# Editing a nanobody against a PqqD family protein

The target is a PqqD family protein from the Cyanobacteriota/Melainabacteria group.

Target sequence: MMRPKRNPDVQTKMLPDGHVVIFSKQSDWAHTITPLAAIAWEFCDGEHSVDEIVSQVLAYSSDSTAAEIQPAICELLNDFAQGGLVSDTSA

Starting nanobody, numbered sequentially along the chain: QVQLQESGGGLVQAGGSLRLSCAASGRTFSTYDMGWFRQAPGKEREFVAAVSGSGGATYNADSVKGRFTISRDNAKNTVSLQMNSLKPEDTAVYYCAAAVRTSWLFRAWIYWGQGTQVTVSS

However plausible they look, all the structures and binding effects here are computed predictions, not measurements.

Trial 1. The predicted binding outcome for S103D, compared with the starting design as the first template, is a large loss. Ser103, in the binder's CDR3 loop, only grazes Glu75 and Asp79 on a target helix. With aspartate there, the nanobody has no reliable placement on the target. A likely reason is repulsion between the new negative charge and those two acidic residues.

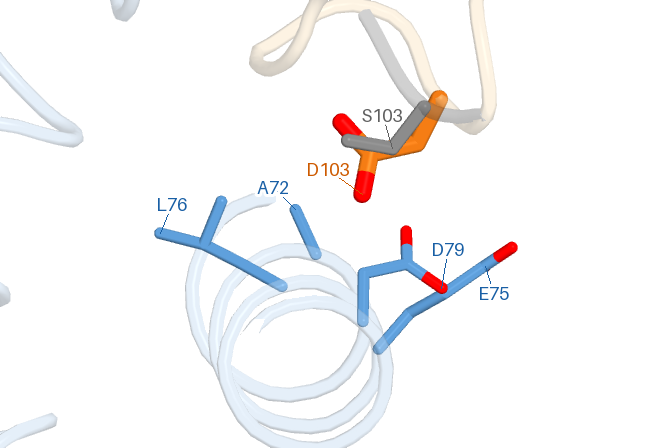
S103D beside target Ala72, Glu75, Leu76 and Asp79, with the old side chain in gray, the new one in orange and target residues in blue. Throughout, dashed lines are the polar contacts of just the one model drawn; the text goes by what most predictions agree on, which may be fewer bonds.

Trial 2. With the CDR3 edits T102K and I110V, predicted engagement with the target fades. Thr102 hydrogen-bonds to target Asp79, whereas lysine merely brushes Asp79 and Glu75 despite its complementary charge. Ile110 rests against target Trp29, and the shorter valine makes no lasting contact. Binder Phe47 and Tyr59 also lose hold of target Thr32. Either edit could be responsible.

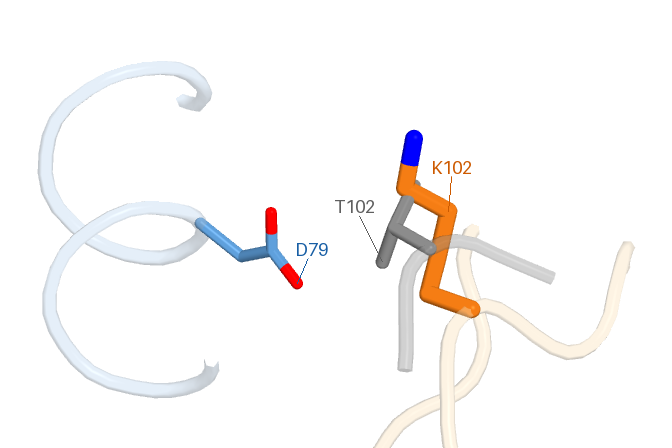
T102K shown with target Asp79.

Trial 3. Following I110L, predicted binding is greatly reduced. The template's isoleucine lies against Trp29 in a target loop, but the leucine variant yields no trustworthy complex. The two side chains match in size and are similarly hydrophobic, so the difference may lie in shape: isoleucine branches closer to the backbone, which could help position CDR3.

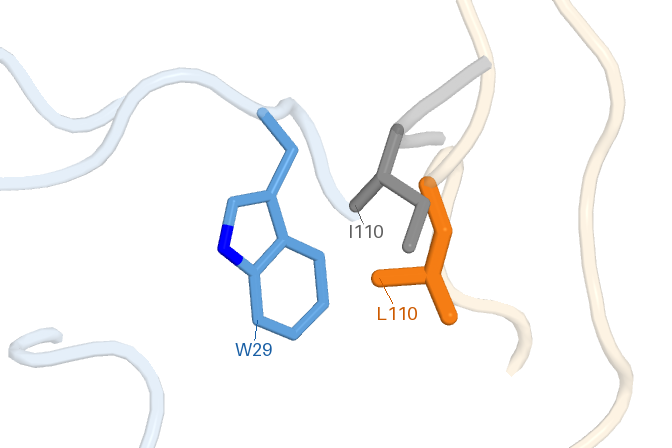
I110L shown with target Trp29.

Trial 4. After L105Y and I110L, modelled binding deteriorates sharply. In the template, Leu105 of CDR3 shares a backbone hydrogen bond with target Thr34 and nestles among the helical residues Leu36, Ala37, Ala72 and Leu76. The variant cannot be placed with confidence. Tyrosine may be too bulky for that patch, but I110L already does comparable damage alone.

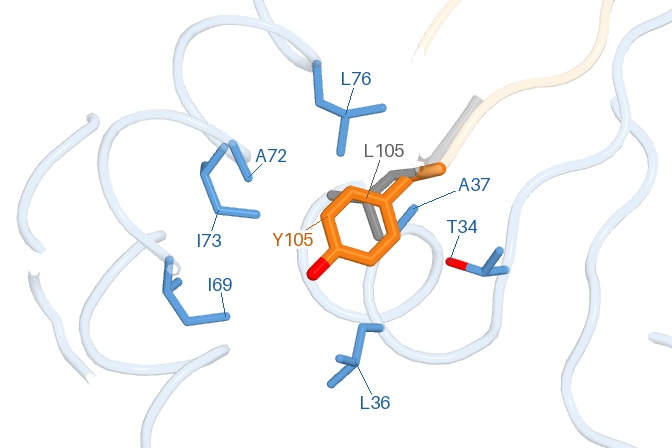
L105Y among target Thr34, Leu36, Ala37, Ile69, Ala72, Ile73 and Leu76.

Trial 5. Swapping in L105Q is expected to leave the nanobody about as good a binder as the template. Glutamine gives up leucine's hydrophobic contacts with the target helices, but keeps the backbone bond to target Thr34 and adds a side-chain hydrogen bond to it. The backbone of binder Ser103 also bonds to target Asp79. These polar gains seem to offset the lost packing, and the template keeps leucine.

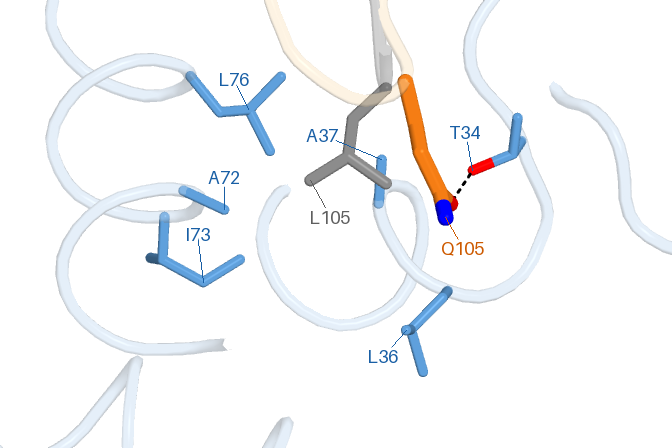
L105Q among target Thr34, Leu36, Ala37, Ala72, Ile73 and Leu76.

Trial 6. Together, T58S and I110L are predicted to render the nanobody far less potent at binding. Thr58, in CDR2, makes only glancing contact with target Asp17, while Ile110 leans on target Trp29. No dependable pose emerges for the variant. Since I110L is enough to produce this result, it says little about removing threonine's methyl group.

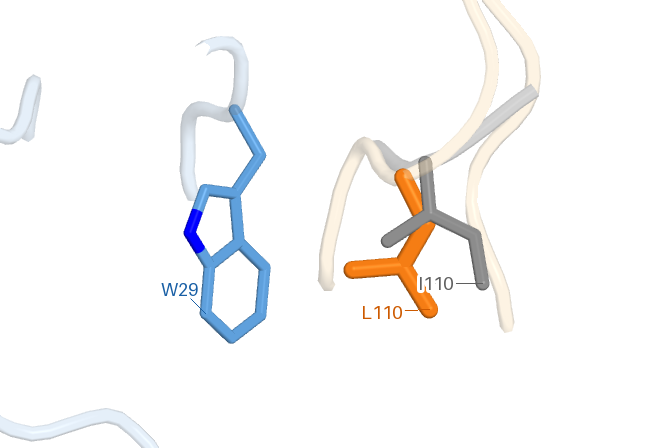
The I110L edit of this pair, beside target Trp29.

Trial 7. For F106N with I110W, the computed binding outcome against the template is a loss. Phe106 in CDR3 fills a largely hydrophobic pocket formed by target His31, Ile33, Leu76, Asp79, Phe80 and Leu85. Asparagine adds hydrogen bonds to His31 and Asp79 but no longer reaches Phe80 or Leu85, and binder Trp110 finds no stable partner. Some contacts appear elsewhere, while binder Phe47 and Tyr59 let go of target Thr32. An underfilled pocket could contribute, though the two edits cannot be separated.

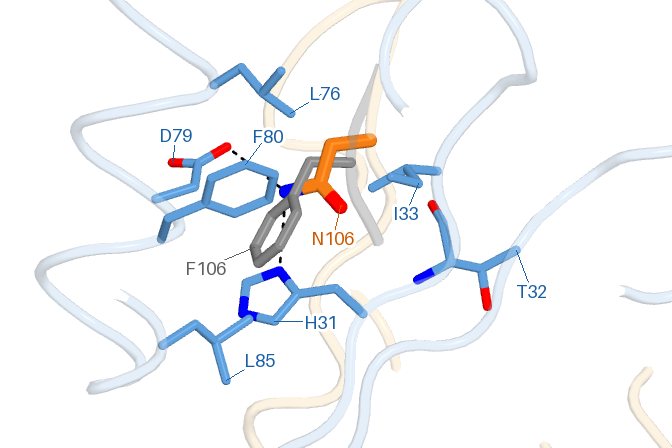
F106N among target His31, Thr32, Ile33, Leu76, Asp79, Phe80 and Leu85.

Trial 8. With Y59W and R107K, modelled engagement with the target fades markedly. Tyr59 in CDR2 touches target Leu15, His19 and Thr32, hydrogen-bonding to the last. Tryptophan keeps the first two contacts but bonds to target Asp17 instead. In CDR3, Lys107 retains arginine's backbone bond to target Thr32, yet binder Phe47 and Trp109 stop packing against that residue. The fit along this target strand may have loosened, through either edit or both.

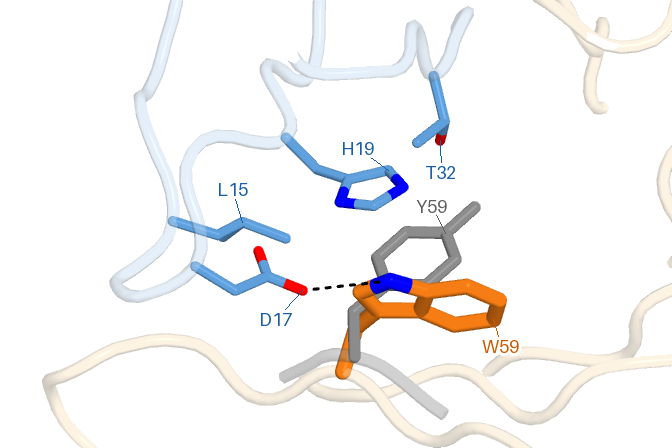
Y59W with target Leu15, Asp17, His19 and Thr32.

Trial 9. Following R107Q, computed binding is much reduced. Arg107's contact is a backbone-to-backbone hydrogen bond with target Thr32, which glutamine could make in principle, yet the variant has no convincing bound arrangement. The contacts do not explain this result.

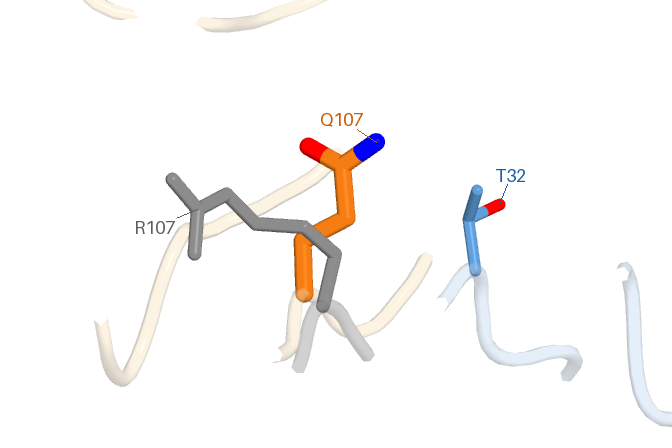
R107Q shown with target Thr32.

Trial 10. Binding after A108M is predicted to deteriorate severely. Ala108 in CDR3 scarcely reaches target Trp29, Ala30 and His31, whereas methionine lies against Trp29 and His31. Binder Glu44 also gains contact with target Gln11, but binder Phe47 and Tyr59 lose theirs with target Thr32. The longer side chain may gain its local packing by shifting the rest of the interface.

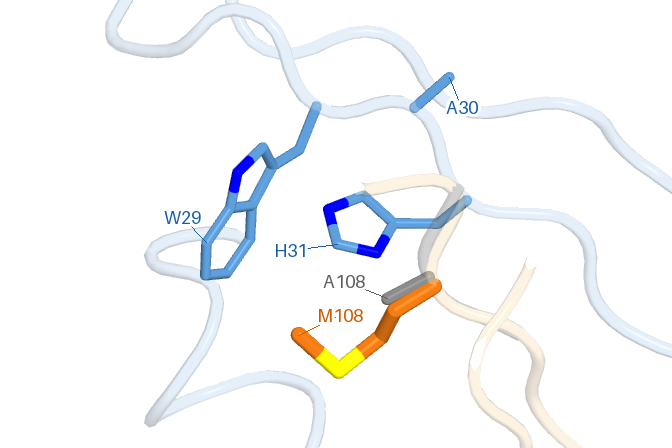
A108M beside target Trp29, Ala30 and His31.

Trial 11. Swapping in F106M is expected to make the nanobody a stronger binder. Methionine keeps phenylalanine's contacts with target His31, Ile33, Leu76, Asp79 and Phe80, dropping only Leu85. Binder Thr102 loses its hydrogen bond to target Asp79, and binder Leu105 its packing against target Thr34, so the contacts alone do not account for the gain. Perhaps a flexible hydrophobic chain settles into the pocket more easily than a rigid ring. F106M joins the template.

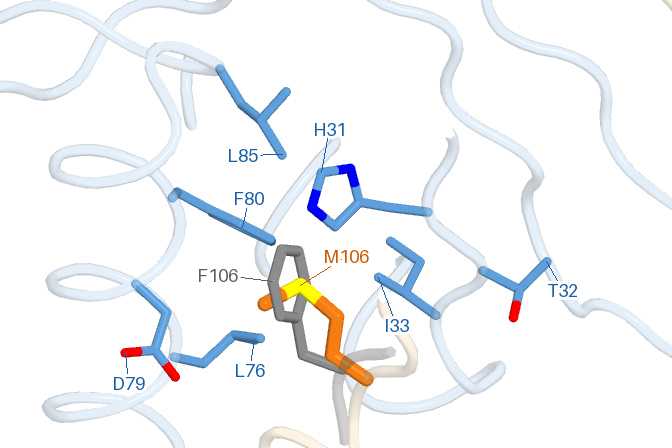
F106M among target His31, Thr32, Ile33, Leu76, Asp79, Phe80 and Leu85.

Trial 12. M106Y and R107H together are predicted to render the nanobody less potent at binding. Tyrosine adds a hydrogen bond to target His31 but misses target Phe80, which methionine reaches. His107 preserves the backbone bond to target Thr32. As with asparagine at 106, a polar group may be a poor exchange for hydrophobic contact, although losing Arg107 could equally be the cause.

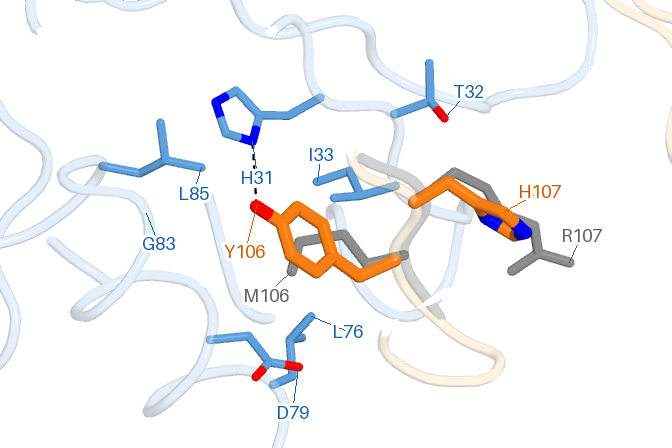
M106Y and R107H with target His31, Thr32, Ile33, Leu76, Asp79, Gly83 and Leu85.

Trial 13. The predicted binding outcome for R107Q with W109V, relative to the template, is a heavy loss. Both CDR3 residues normally pair with a target strand through their backbones, Arg107 with Thr32 and Trp109 with Ala30. The tryptophan also covers target Ala30, His31 and Thr32 and hydrogen-bonds to Thr32. The variant's placement is uncertain. Valine would offer much less surface, but R107Q was already damaging by itself.

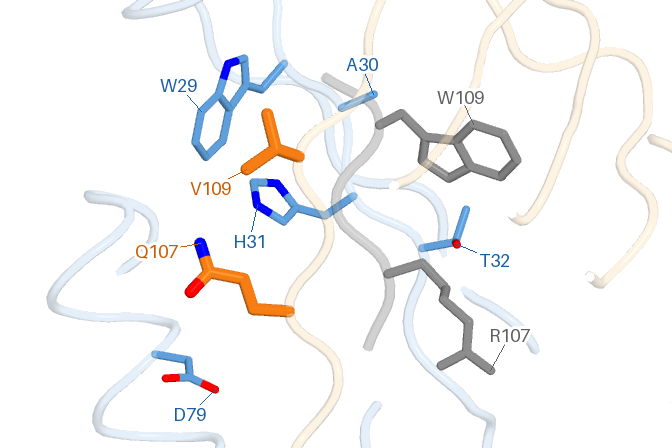
R107Q and W109V laid onto the template's pose, with target Trp29, Ala30, His31, Thr32 and Asp79.

Trial 14. With Y59S and T102Y, predicted engagement with the target intensifies. Ser59 gives up tyrosine's contacts with target Leu15, His19 and Thr32 and only skims Asp17. Tyr102 packs against target Asp79, which threonine hardly touches in this template. Binder Met106 and Trp109 lose packing against target Asp79 and Thr32, respectively. The larger surface at 102 may help, but neither edit is tested alone, and the contacts do not fully explain the gain. Both enter the template.

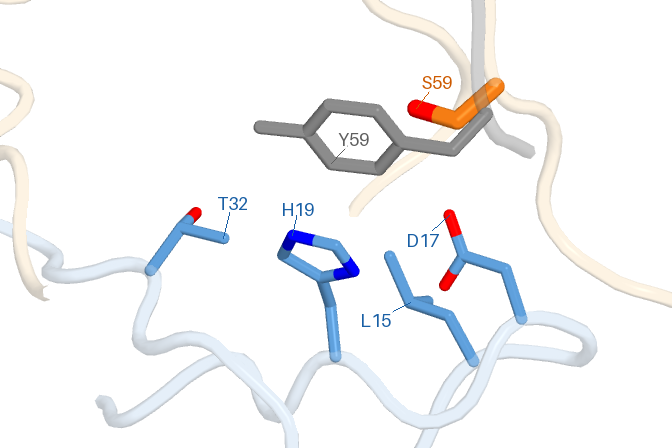
Y59S with target Leu15, Asp17, His19 and Thr32.

Trial 15. Following Y102M and A108R, modelled binding is enhanced. Met102 maintains tyrosine's packing against target Asp79. Where alanine made little contact, Arg108 lies along target Trp29 and His31 and hydrogen-bonds to His31, Gln82 and the backbone of Asp79. Methionine at 108 offered similar packing without those bonds, so arginine's polar tip is a plausible source of the gain, though Y102M and the changed template may contribute. Both edits are carried forward.

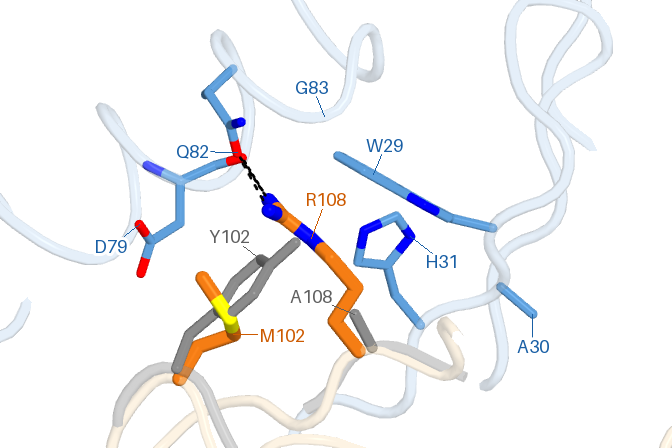
A108R and Y102M with target Trp29, Ala30, His31, Asp79, Gln82 and Gly83.

Trial 16. After M106R and R108W, computed binding deteriorates steeply. The template has Met106 in the pocket around target Ile33, Leu76 and Phe80, and Arg108 bridging target His31 and Gln82. The variant settles into no credible pose. Burying a charge in that pocket is probably costly, and tryptophan is unlikely to reproduce arginine's spread of hydrogen bonds, so either edit could be at fault.

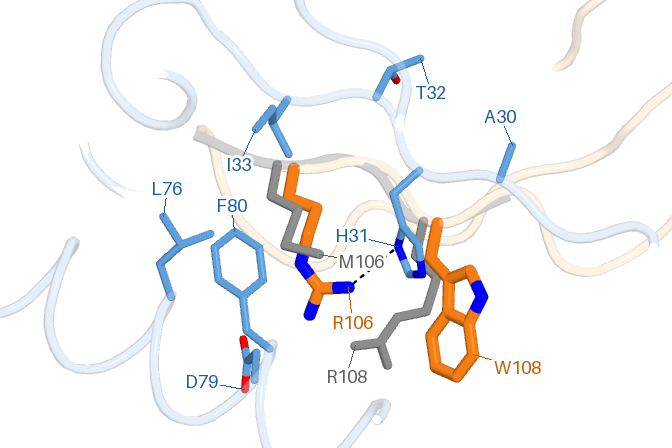
M106R and R108W with target Ala30, His31, Thr32, Ile33, Leu76, Asp79 and Phe80.

Trial 17. Swapping in L105Y and R108Y is expected to leave a much weaker binder. The edits replace the leucine that sits among target Leu36, Ala37, Ala72 and Leu76, and the arginine that bonds to target His31, Asp79 and Gln82. The resulting complex is too uncertain to read contacts from. A bulky ring may fit poorly at either site, but their effects are not separated.

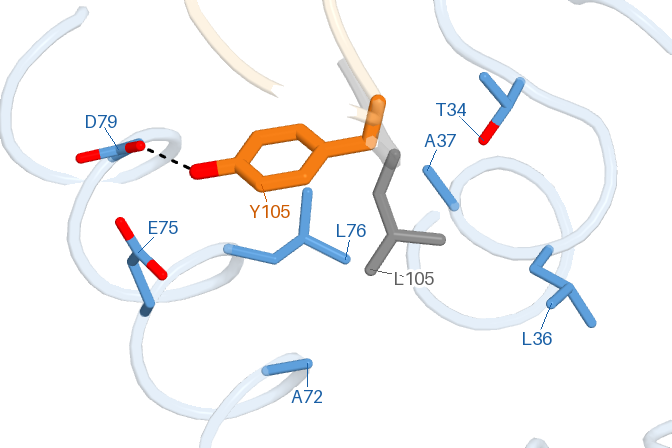
L105Y among target Thr34, Leu36, Ala37, Ala72, Glu75, Leu76 and Asp79.

Trial 18. I110D is predicted to render the nanobody far less potent at binding. Isoleucine's packing against target Trp29 dwindles to a faint touch with aspartate. Binder Met102 also loses contact with target Asp79, and binder Arg108 loses its bonds to target His31 and the Asp79 backbone. A short, charged side chain seems a poor partner for the tryptophan ring, and the wider losses suggest that Ile110 helps hold CDR3 in place.

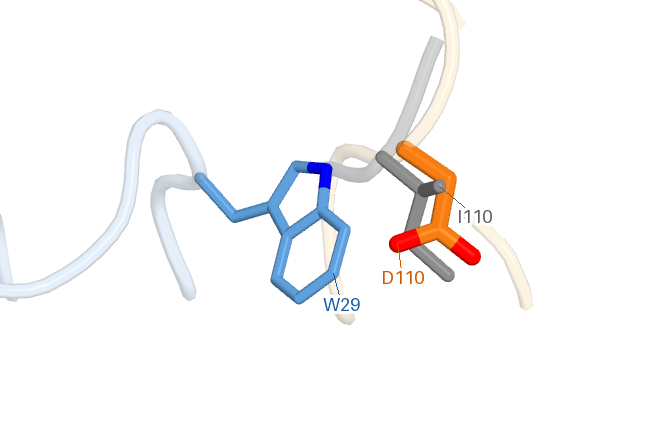
I110D shown with target Trp29.

The best design overall is the template from trial 15, which differs from the start by Y59S, T102M, F106M and A108R. It is predicted to bind far better than the starting nanobody, and its interface is modelled with confidence.

Final sequence: QVQLQESGGGLVQAGGSLRLSCAASGRTFSTYDMGWFRQAPGKEREFVAAVSGSGGATSNADSVKGRFTISRDNAKNTVSLQMNSLKPEDTAVYYCAAAVRMSWLMRRWIYWGQGTQVTVSS

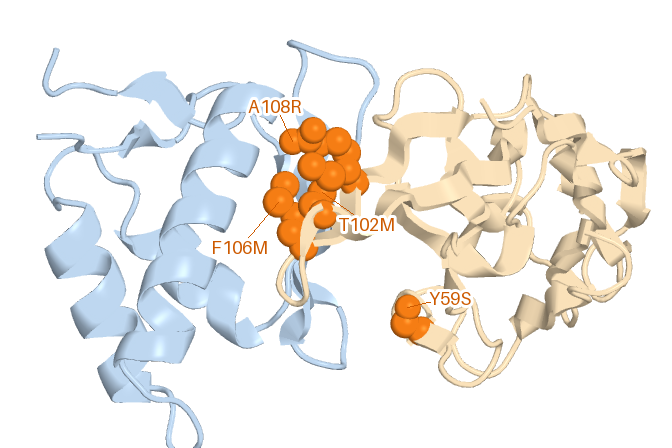
The whole final complex, with the target in pale blue, the binder in pale orange and the side chains that differ from the start as orange spheres.

The predictions favor a binder whose CDR3 runs along the target's strand, with the backbones of binder residues 105, 107 and 109 bonding to target Thr34, Thr32 and Ala30. Binder Trp104 and Leu105 cover the neighbouring helical patch, and Trp109 lies over the strand. The framework adds aromatic support, with Phe37 against target Phe23 and Ala30, Phe47 against target Leu15 and Val21, and Trp112 against target Ala30.

For the binder's side chains, they favor flexible, hydrophobic methionine at 106, isoleucine at 110 and arginine at 107, although the contacts do not explain that last preference. Arginine at 108, which both packs and hydrogen-bonds, methionine at 102 against target Asp79, and a small serine at 59 are also favored, each on the evidence of paired edits. Position 105 accepts leucine or glutamine about equally.

The clearest things to avoid, according to the predictions, are aspartate at 103 beside the target's acidic helix, glutamine at 107, methionine at 108, and leucine or aspartate at 110. Polar or charged residues at 106, aromatic rings at 105 or 108, and valine at 109 also appear only in designs predicted to bind more weakly, though always alongside another edit.